# Substitutions in a nanobody against a rhodanese-like protein

The target is a rhodanese-like domain-containing protein from Phaeodactylibacter.

Target sequence: MLPYRALSADLFLVELALTQDAVLLDVRTAKELSDAPPLEGAEHLDYLDDDFDVALDSMDVMRPYFIYDDGGRRALLAVQKMARAGFLQLAYLVGGQAALKREGLMD

Starting nanobody, numbered sequentially along the chain: QVQLVESGGGLVQAGGSLRLSCAASGITLSSYATAWYRQDPGKQRALVARIGTNGLTYYDDSVKGRFTISRDNAKNTVHLQMNSLKPEDTAVYYCNARNFSYGEDYWGQGTQVTVSS

Here is the predicted structure of the unmutated complex.
């Protein structure tokens, strides 16, 4: 069984809405956030920051995490790192925010 | 009501040492990532060092080998041992406690460190 789930745009939103105690995690850069706002309710943790691993060290591995970026690649890398760090319930958004926009699921 | 109180700042000659302390009330620091940031007037706060809940540490390249962050869970304090101080280390130093899973983010009021030539 894979330690994380790759979710399509519609399934990502449905699963997020139905999951108690979920963390929505935006792993984009600070510049990207200034250019395009995060999804509502997202916590920001830049995957490219040098202290990313220390931040993961301080997170509750028992909570469900839903990870996204702009296009899906950094989200996949982040979720793989989180899985190796012992996070138990992980999903990432295939295609990132771009997929949400393309499918008419965000502005 | 959460409170973080820094101490240990002051004036020191270049090459000297200082030990900053941050005492917390209203939270248990062992449940938080704790950090020291520093700020010159008119500039943004910059991360100096962070220690995670399981003890993993990060240091900015400018302080590696000179500064050591540590946490004393019994005293509910976090410390920054600053050795081989340089004039460019002059700043207001802030203690920060953050819970990345629950979005909590607490700051102290800051302590001045001044390093003279």
């Amino acid at each position: 069984m894979l330690p994380y789930r790759a979710l399509s745009a519609d399934l990502f939103l449905v699963e997020l809405a139905l999951t108690q105690d979920a963390v929505l995690l935006d792993v984009r850069t600070a510049k990207e956030l200034s250019d395009a706002p995060p999804l509502e309710g997202a916590e920001h943790l830049d995957y490219l920051d040098d202290d990313f691993d220390v931040a993961l060290d301080s997170m509750d591995v028992m909570r469900p995490y839903f990870i996204y970026d702009d296009g899906g690649r950094r989200a996949l890398l982040a979720v793989q790192k989180m899985a190796r760090a012992g996070f138990l319930q992980l999903a990432y958004l295939v295609g990132g925010q771009a997929a949400l926009k393309r499918e008419g699921l965000m502005d | 009501q959460v409170q973080l109180v820094e101490s240990g700042g002051g004036l020191v000659q270049a090459g000297g040492s200082l030990r900053l302390s941050c005492a917390a009330s209203g939270i248990t620091l062992s449940s938080y990532a704790t950090a020291w940031y520093r700020q010159d007037p008119g500039k943004q706060r910059a991360l100096v060092a962070r220690i995670g809940t399981n003890g993993l540490t990060y240091y900015d390249d400018s302080v590696k080998g000179r500064f050591t962050i540590s946490r004393d869970n019994a005293k509910n304090t976090v410390h920054l041992q600053m050795n081989s101080l340089k004039p460019e280390d002059t700043a207001v130093y802030y203690c920060n406690a953050r819970n990345f899973s629950y979005g909590e983010d607490y700051w102290g009021q800051g302590t001045q460190v001044t390093v003279s030539s």

All structures and outcomes here are computed predictions, and none has been measured experimentally.

## Trial 1: p.Tyr102Phe

p.Tyr102Phe on the target: a large predicted impairment. In the baseline, the best design so far, CDR3 residue Tyr102 rests against target Arg63. The variant has no reliable docking pose. Phenylalanine lacks only the hydroxyl, so that group may matter, although the baseline shows no hydrogen bond from it.

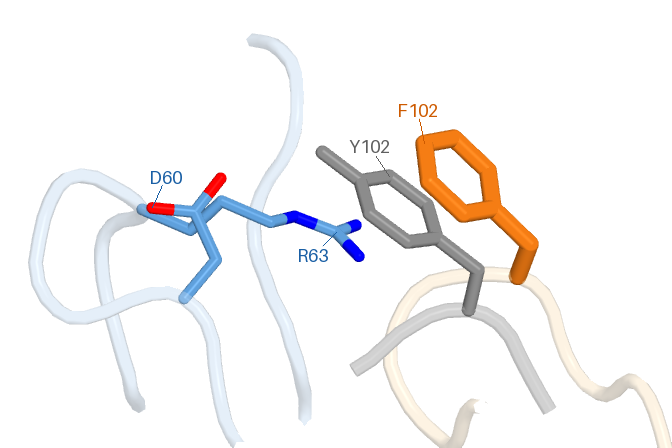
p.Tyr102Phe overlaid on the baseline pose near target Asp60 and Arg63, with the old side chain gray, the new one orange and target residues blue. Throughout, dashed lines are the polar contacts of just the one model drawn; the text goes by what most predictions agree on, which may be fewer bonds.

## Trial 2: p.Ser101Asp

Checked in silico, p.Ser101Asp looks like a major downgrade. Ser101 in CDR3 hydrogen-bonds to the target's Asp60 backbone and Tyr65, and through its own backbone to target Arg63. The variant cannot be placed confidently. Aspartate probably disturbs this network by replacing a donor hydroxyl with negative charge beside target Asp60.

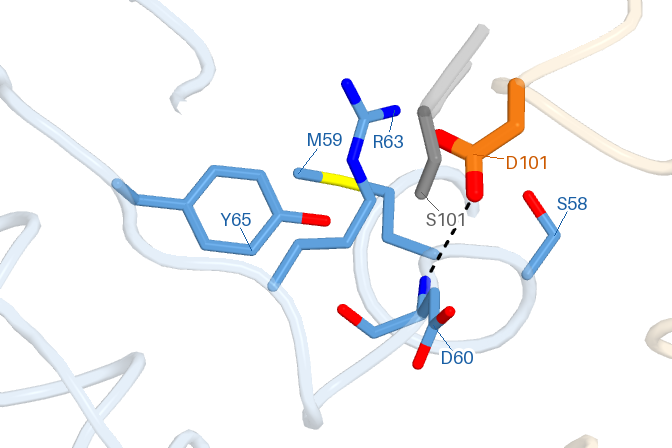
p.Ser101Asp with target Asp60, Arg63 and Tyr65.

## Trial 3: p.Thr53Tyr/p.Ser101Tyr

The computed verdict on p.Thr53Tyr/p.Ser101Tyr is strongly detrimental. Thr53 in CDR2 hydrogen-bonds to the target's Asp57 backbone, and both hydrogen-bonds to and lies against target Ser58. No dependable pose emerges. Bulky rings may crowd the close polar contacts of both Thr53 and Ser101, but their effects cannot be separated.

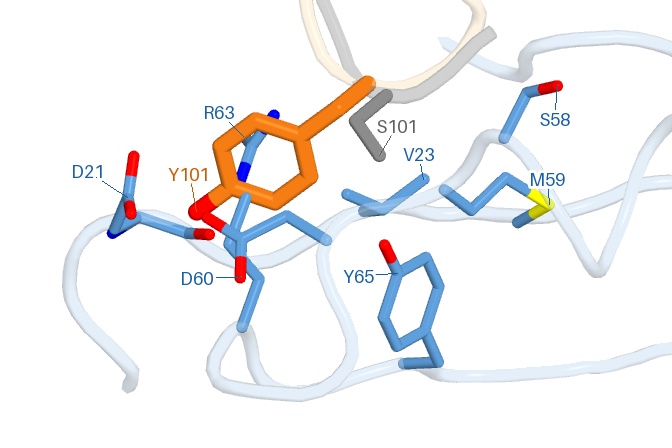
p.Ser101Tyr overlaid on the baseline pose near target Asp60, Arg63 and Tyr65.

## Trial 4: p.Leu56Ile/p.Phe100Gln

p.Leu56Ile/p.Phe100Gln on the target: a severe predicted impairment. Binder Leu56 in CDR2 sits against target Asp53, Val54 and Asp57, while Phe100 in CDR3 covers target Leu45, Ala55 and Met59. The variant's placement is uncertain. Polar glutamine seems ill suited to that hydrophobic patch, though isoleucine's different branching could also contribute.

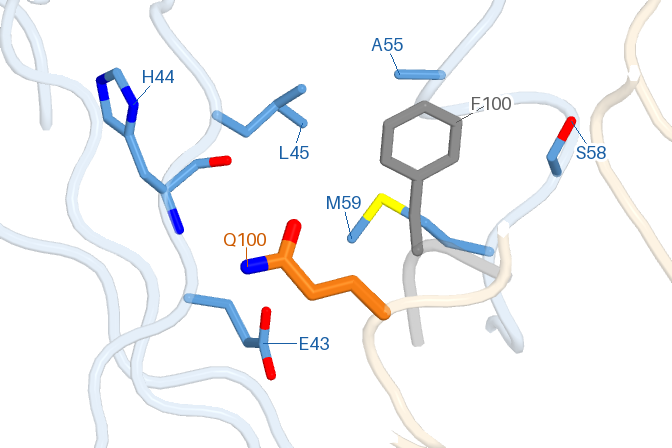
p.Phe100Gln overlaid on the baseline pose near target Leu45, Ala55 and Met59.

## Trial 5: p.Asn54Arg

Checked in silico, p.Asn54Arg looks like a clear upgrade, and it becomes the baseline. Asn54 in CDR2 hydrogen-bonds to the side chain and backbone of target Asp57. Arginine keeps the backbone bonds, forms a salt bridge with Asp57 and reaches the backbone of the target's Leu56. Its length and positive charge plausibly suit this acidic surface.

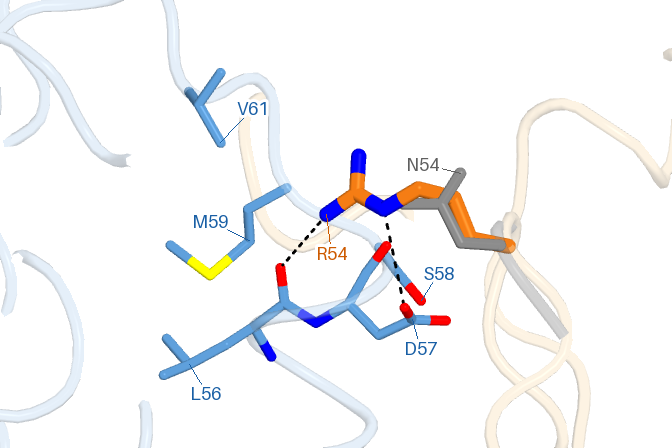
p.Asn54Arg with target Leu56, Asp57 and Met59.

## Trial 6: p.Tyr32Phe

The computed verdict on p.Tyr32Phe is inconsequential. Neither ring makes a lasting contact with the target from this CDR1 position, which likely explains why the hydroxyl is dispensable. The baseline keeps Tyr32.

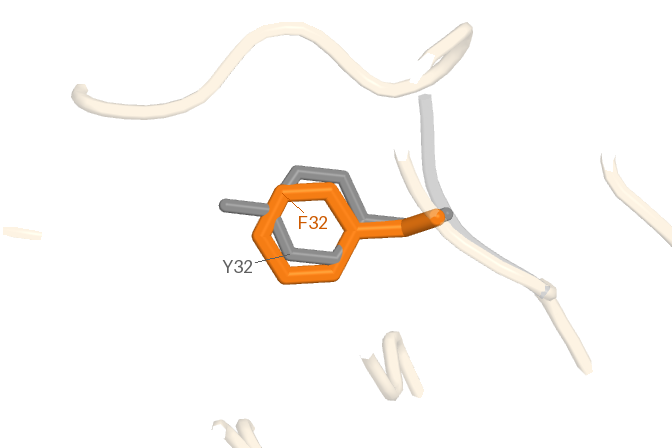
p.Tyr32Phe, with no target residue near enough to draw.

## Trial 7: p.Gly52Asp

p.Gly52Asp on the target: a large predicted impairment. Gly52 in CDR2 just grazes target Val54, Asp57 and Ser58, and the variant finds no trustworthy pose. Glycine's lack of a side chain may let the loop approach closely, whereas aspartate adds both bulk and a charge like that of target Asp57.

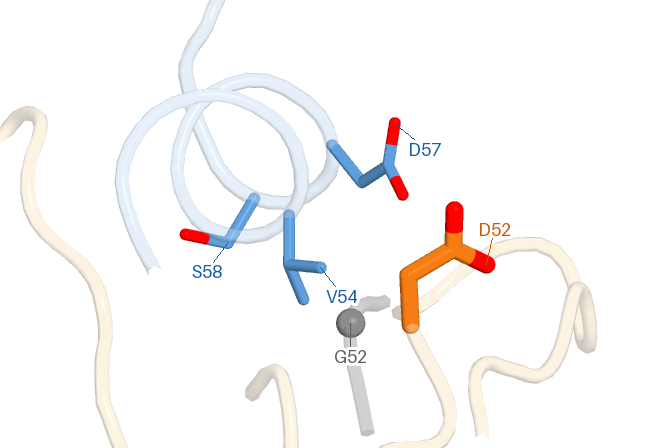
p.Gly52Asp with target Val54, Asp57 and Ser58.

## Trial 8: p.Gly52Ile

Checked in silico, p.Gly52Ile looks like a steep downgrade. Glycine's light contacts again give way to an uncertain pose. Because isoleucine is uncharged, limited room or a backbone shape that needs glycine explains both substitutions better than repulsion does.

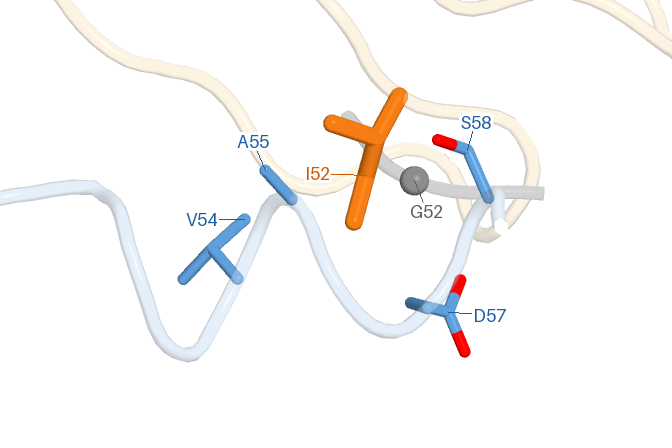
p.Gly52Ile with target Val54, Ala55, Asp57 and Ser58.

## Trial 9: p.Leu56Phe

The computed verdict on p.Leu56Phe is heavily detrimental. Phenylalanine still rests on target Asp57, but loses leucine's packing with target Asp53 and Val54 and its backbone hydrogen bond to Asp57. A flat, rigid ring apparently fits this helical surface less well than leucine's branched tip.

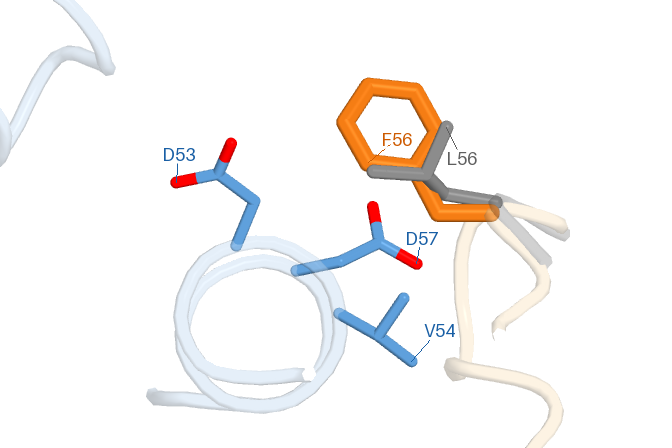
p.Leu56Phe with target Asp53, Val54 and Asp57.

## Trial 10: p.Phe100Tyr

p.Phe100Tyr on the target: a probable wash in the prediction. Tyrosine preserves the packing on target Leu45, Ala55 and Met59 and also meets target Ser58. The ring seems to do the work, as the hydroxyl finds no hydrogen bond. Phe100 stays in the baseline.

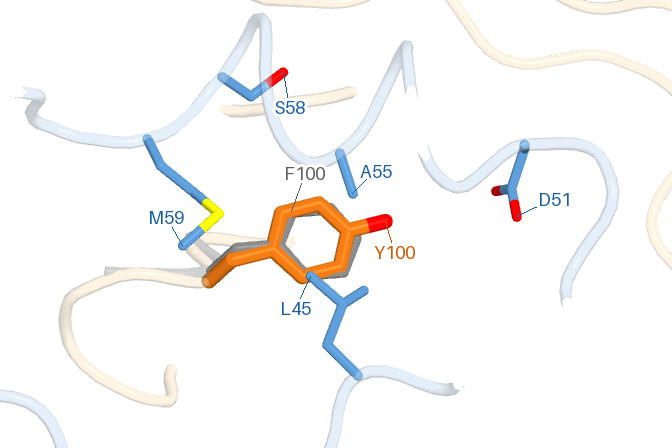
p.Phe100Tyr with target Leu45, Ala55, Ser58 and Met59.

## Trial 11: p.Ile51Pro/p.Gly52Asp

Checked in silico, p.Ile51Pro/p.Gly52Asp looks like a major downgrade. Ile51 in CDR2 only brushes target Val54, and the variant has no convincing pose. Proline could distort the backbone, but p.Gly52Asp already has this effect alone, so proline's share is unknown.

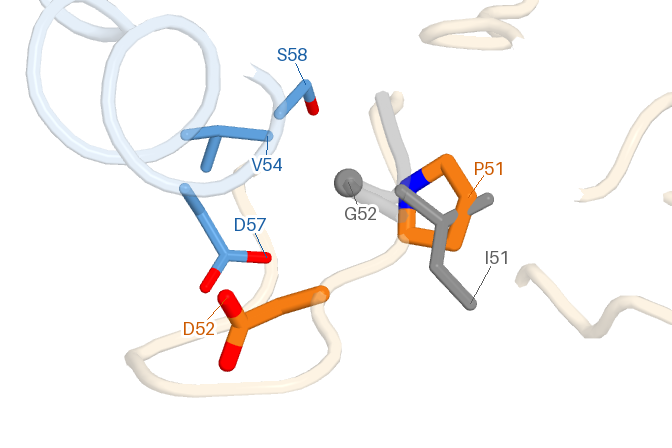
p.Ile51Pro/p.Gly52Asp overlaid on the baseline pose near target Val54, Asp57 and Ser58.

## Trial 12: p.Ile51Met

The computed verdict on p.Ile51Met is essentially neutral. Methionine skims target Val54 just as isoleucine does, suggesting that this marginal position tolerates another hydrophobic residue. Binder Arg54 gains a hydrogen bond to the target's Met59 backbone without evident benefit, and the baseline retains Ile51.

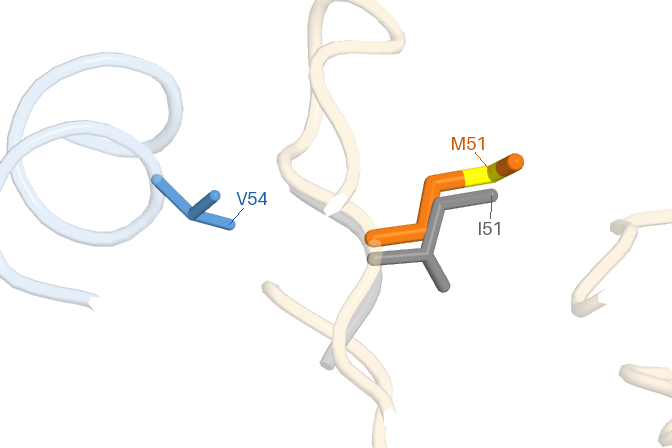
p.Ile51Met with target Val54.

## Trial 13: p.Tyr32Phe/p.Phe100Trp

p.Tyr32Phe/p.Phe100Trp on the target: a large predicted improvement, and both substitutions join the baseline. Trp100 keeps the packing on target Leu45, Ala55 and Met59 and adds a hydrogen bond to the target's His44 backbone, presumably from its indole NH. Elsewhere, binder Arg98 gains a salt bridge with target Glu43, while binder Leu56 loses its backbone bond to target Asp57.

Phe32 still makes no lasting target contact and was neutral alone in trial 6. That points to tryptophan as the likely cause, although a joint effect remains possible.

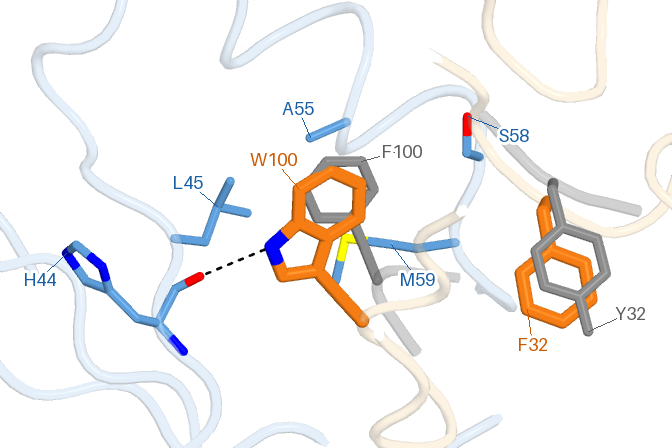
p.Tyr32Phe/p.Phe100Trp with target His44, Leu45, Ala55 and Met59.

## Trial 14: p.Arg98His

Checked in silico, p.Arg98His looks like a clear downgrade. Arg98 in CDR3 forms a salt bridge with target Glu43 and a hydrogen bond to the target's His44 backbone. Histidine only grazes Glu43, probably because it is shorter and mostly uncharged. Binder Leu56 recovers its backbone bond to target Asp57, which does not compensate.

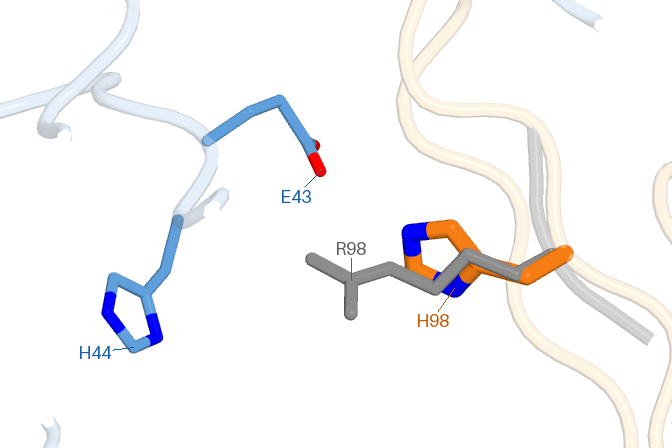
p.Arg98His with target Glu43 and His44.

## Trial 15: p.Arg50Tyr

The computed verdict on p.Arg50Tyr is strongly detrimental. Arg50 in CDR2 forms a salt bridge with target Asp51 and lies along target Val54. With tyrosine, no reliable pose is found. Losing the charge pair is a likely reason, and the stiff ring may also fit poorly.

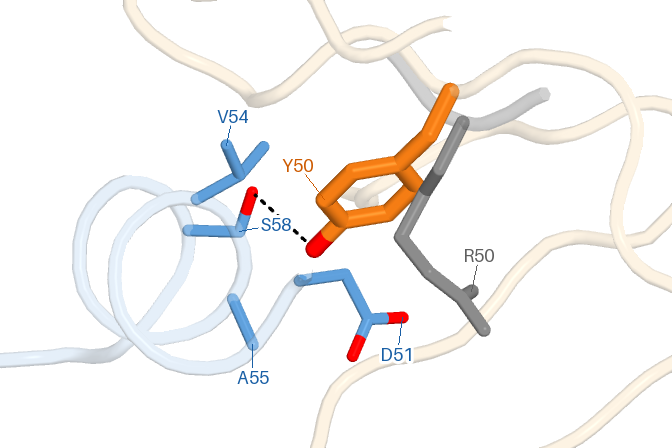
p.Arg50Tyr with target Asp51 and Val54.

## Trial 16: p.Asn99Ile

p.Asn99Ile on the target: a severe predicted impairment. Both residues make only glancing contact with target Ser58, so the contacts do not explain the result. Asn99 may help shape CDR3 between binder Arg98 and Trp100.

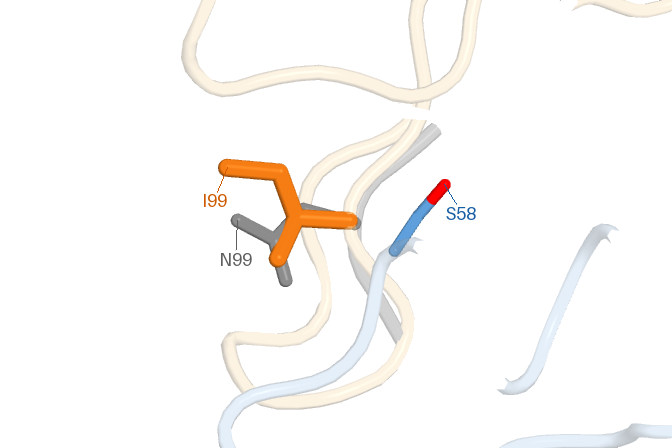
p.Asn99Ile with target Ser58.

## Trial 17: p.Ala33Asp/p.Ser101Met

Checked in silico, p.Ala33Asp/p.Ser101Met looks like a steep downgrade. Ala33 in CDR1 lightly touches target Ser58, and Ser101 bonds to target Asp60, Arg63 and Tyr65. The variant cannot be docked with confidence. Methionine removes serine's hydroxyl, while aspartate brings negative charge toward an acidic surface; either could be responsible.

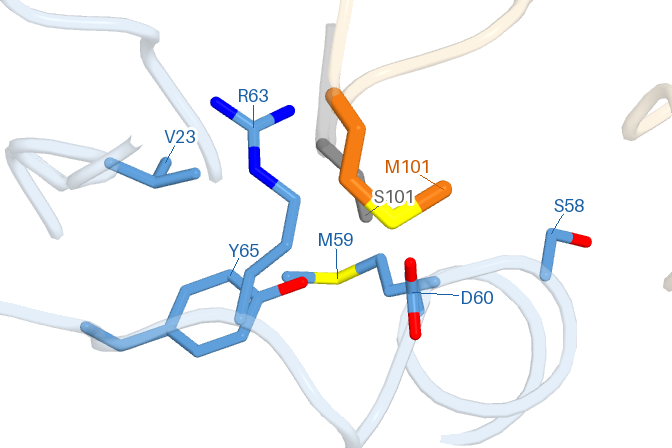
p.Ser101Met with target Asp60, Arg63 and Tyr65.

## Trial 18: p.Arg54Tyr/p.Gly103Glu

The computed verdict on p.Arg54Tyr/p.Gly103Glu is heavily detrimental. In this baseline, Arg54 rests on target Asp57 and bonds to it through its own backbone, with the earlier salt bridge no longer evident. Gly103 in CDR3 sits at the edge of target Glu43. The variant has no dependable pose. Both substitutions make the binder less positive near target acids, a plausible cause that cannot be pinned on either one.

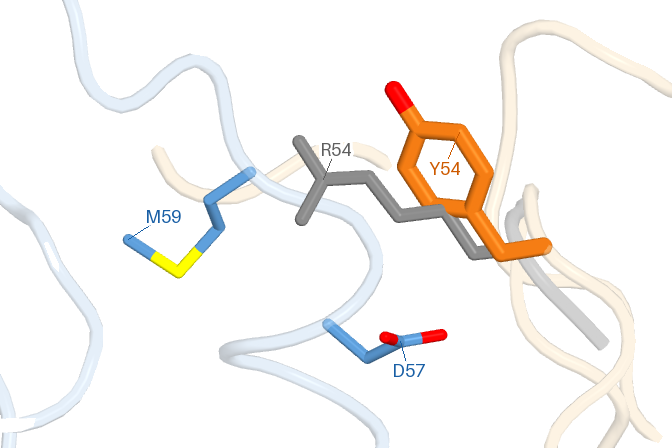
p.Arg54Tyr overlaid on the baseline pose near target Asp57 and Met59.

## What this target wants from a binder

The best design comes from trial 13 and carries p.Tyr32Phe/p.Asn54Arg/p.Phe100Trp. It has a confidently modelled interface and is predicted to bind far better than the starting nanobody.

Final sequence: QVQLVESGGGLVQAGGSLRLSCAASGITLSSFATAWYRQDPGKQRALVARIGTRGLTYYDDSVKGRFTISRDNAKNTVHLQMNSLKPEDTAVYYCNARNWSYGEDYWGQGTQVTVSS

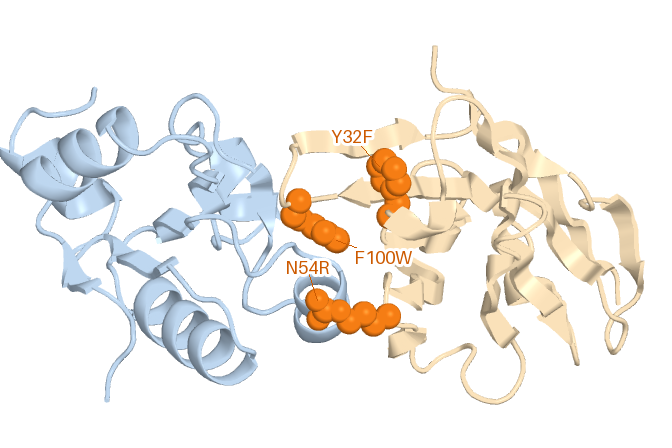
The final complex, with the target pale blue, the binder pale orange and side chains that differ from the start as orange spheres.

The predictions favor long, positive side chains facing the target's acids: Arg50 at target Asp51, Arg54 at Asp57 and Arg98 at Glu43. Binder position 100 calls for an aromatic ring over target Leu45, Ala55 and Met59, preferably tryptophan, which also bonds to the His44 backbone.

Around these anchors, the models favor keeping glycine at binder position 52, leucine at 56 and asparagine at 99. They also favor the small, polar Ser101 and the hydroxyl-bearing Tyr102, which in the final model hydrogen-bonds to target Asp60 and rests on Arg63. Thr53 supplies hydrogen bonds to target Asp57 and Ser58 but is never varied alone. Binder Leu47 and Tyr58 lie against target Asp51 and remain untested, while positions 32 and 51 tolerate the conservative swaps tried.

The predictions argue against bulk at binder position 52, aromatic replacements at 50 or 56, and new negative charge near this acidic face. Light contact is no guarantee that a residue can be changed freely, as Gly52 and Asn99 show.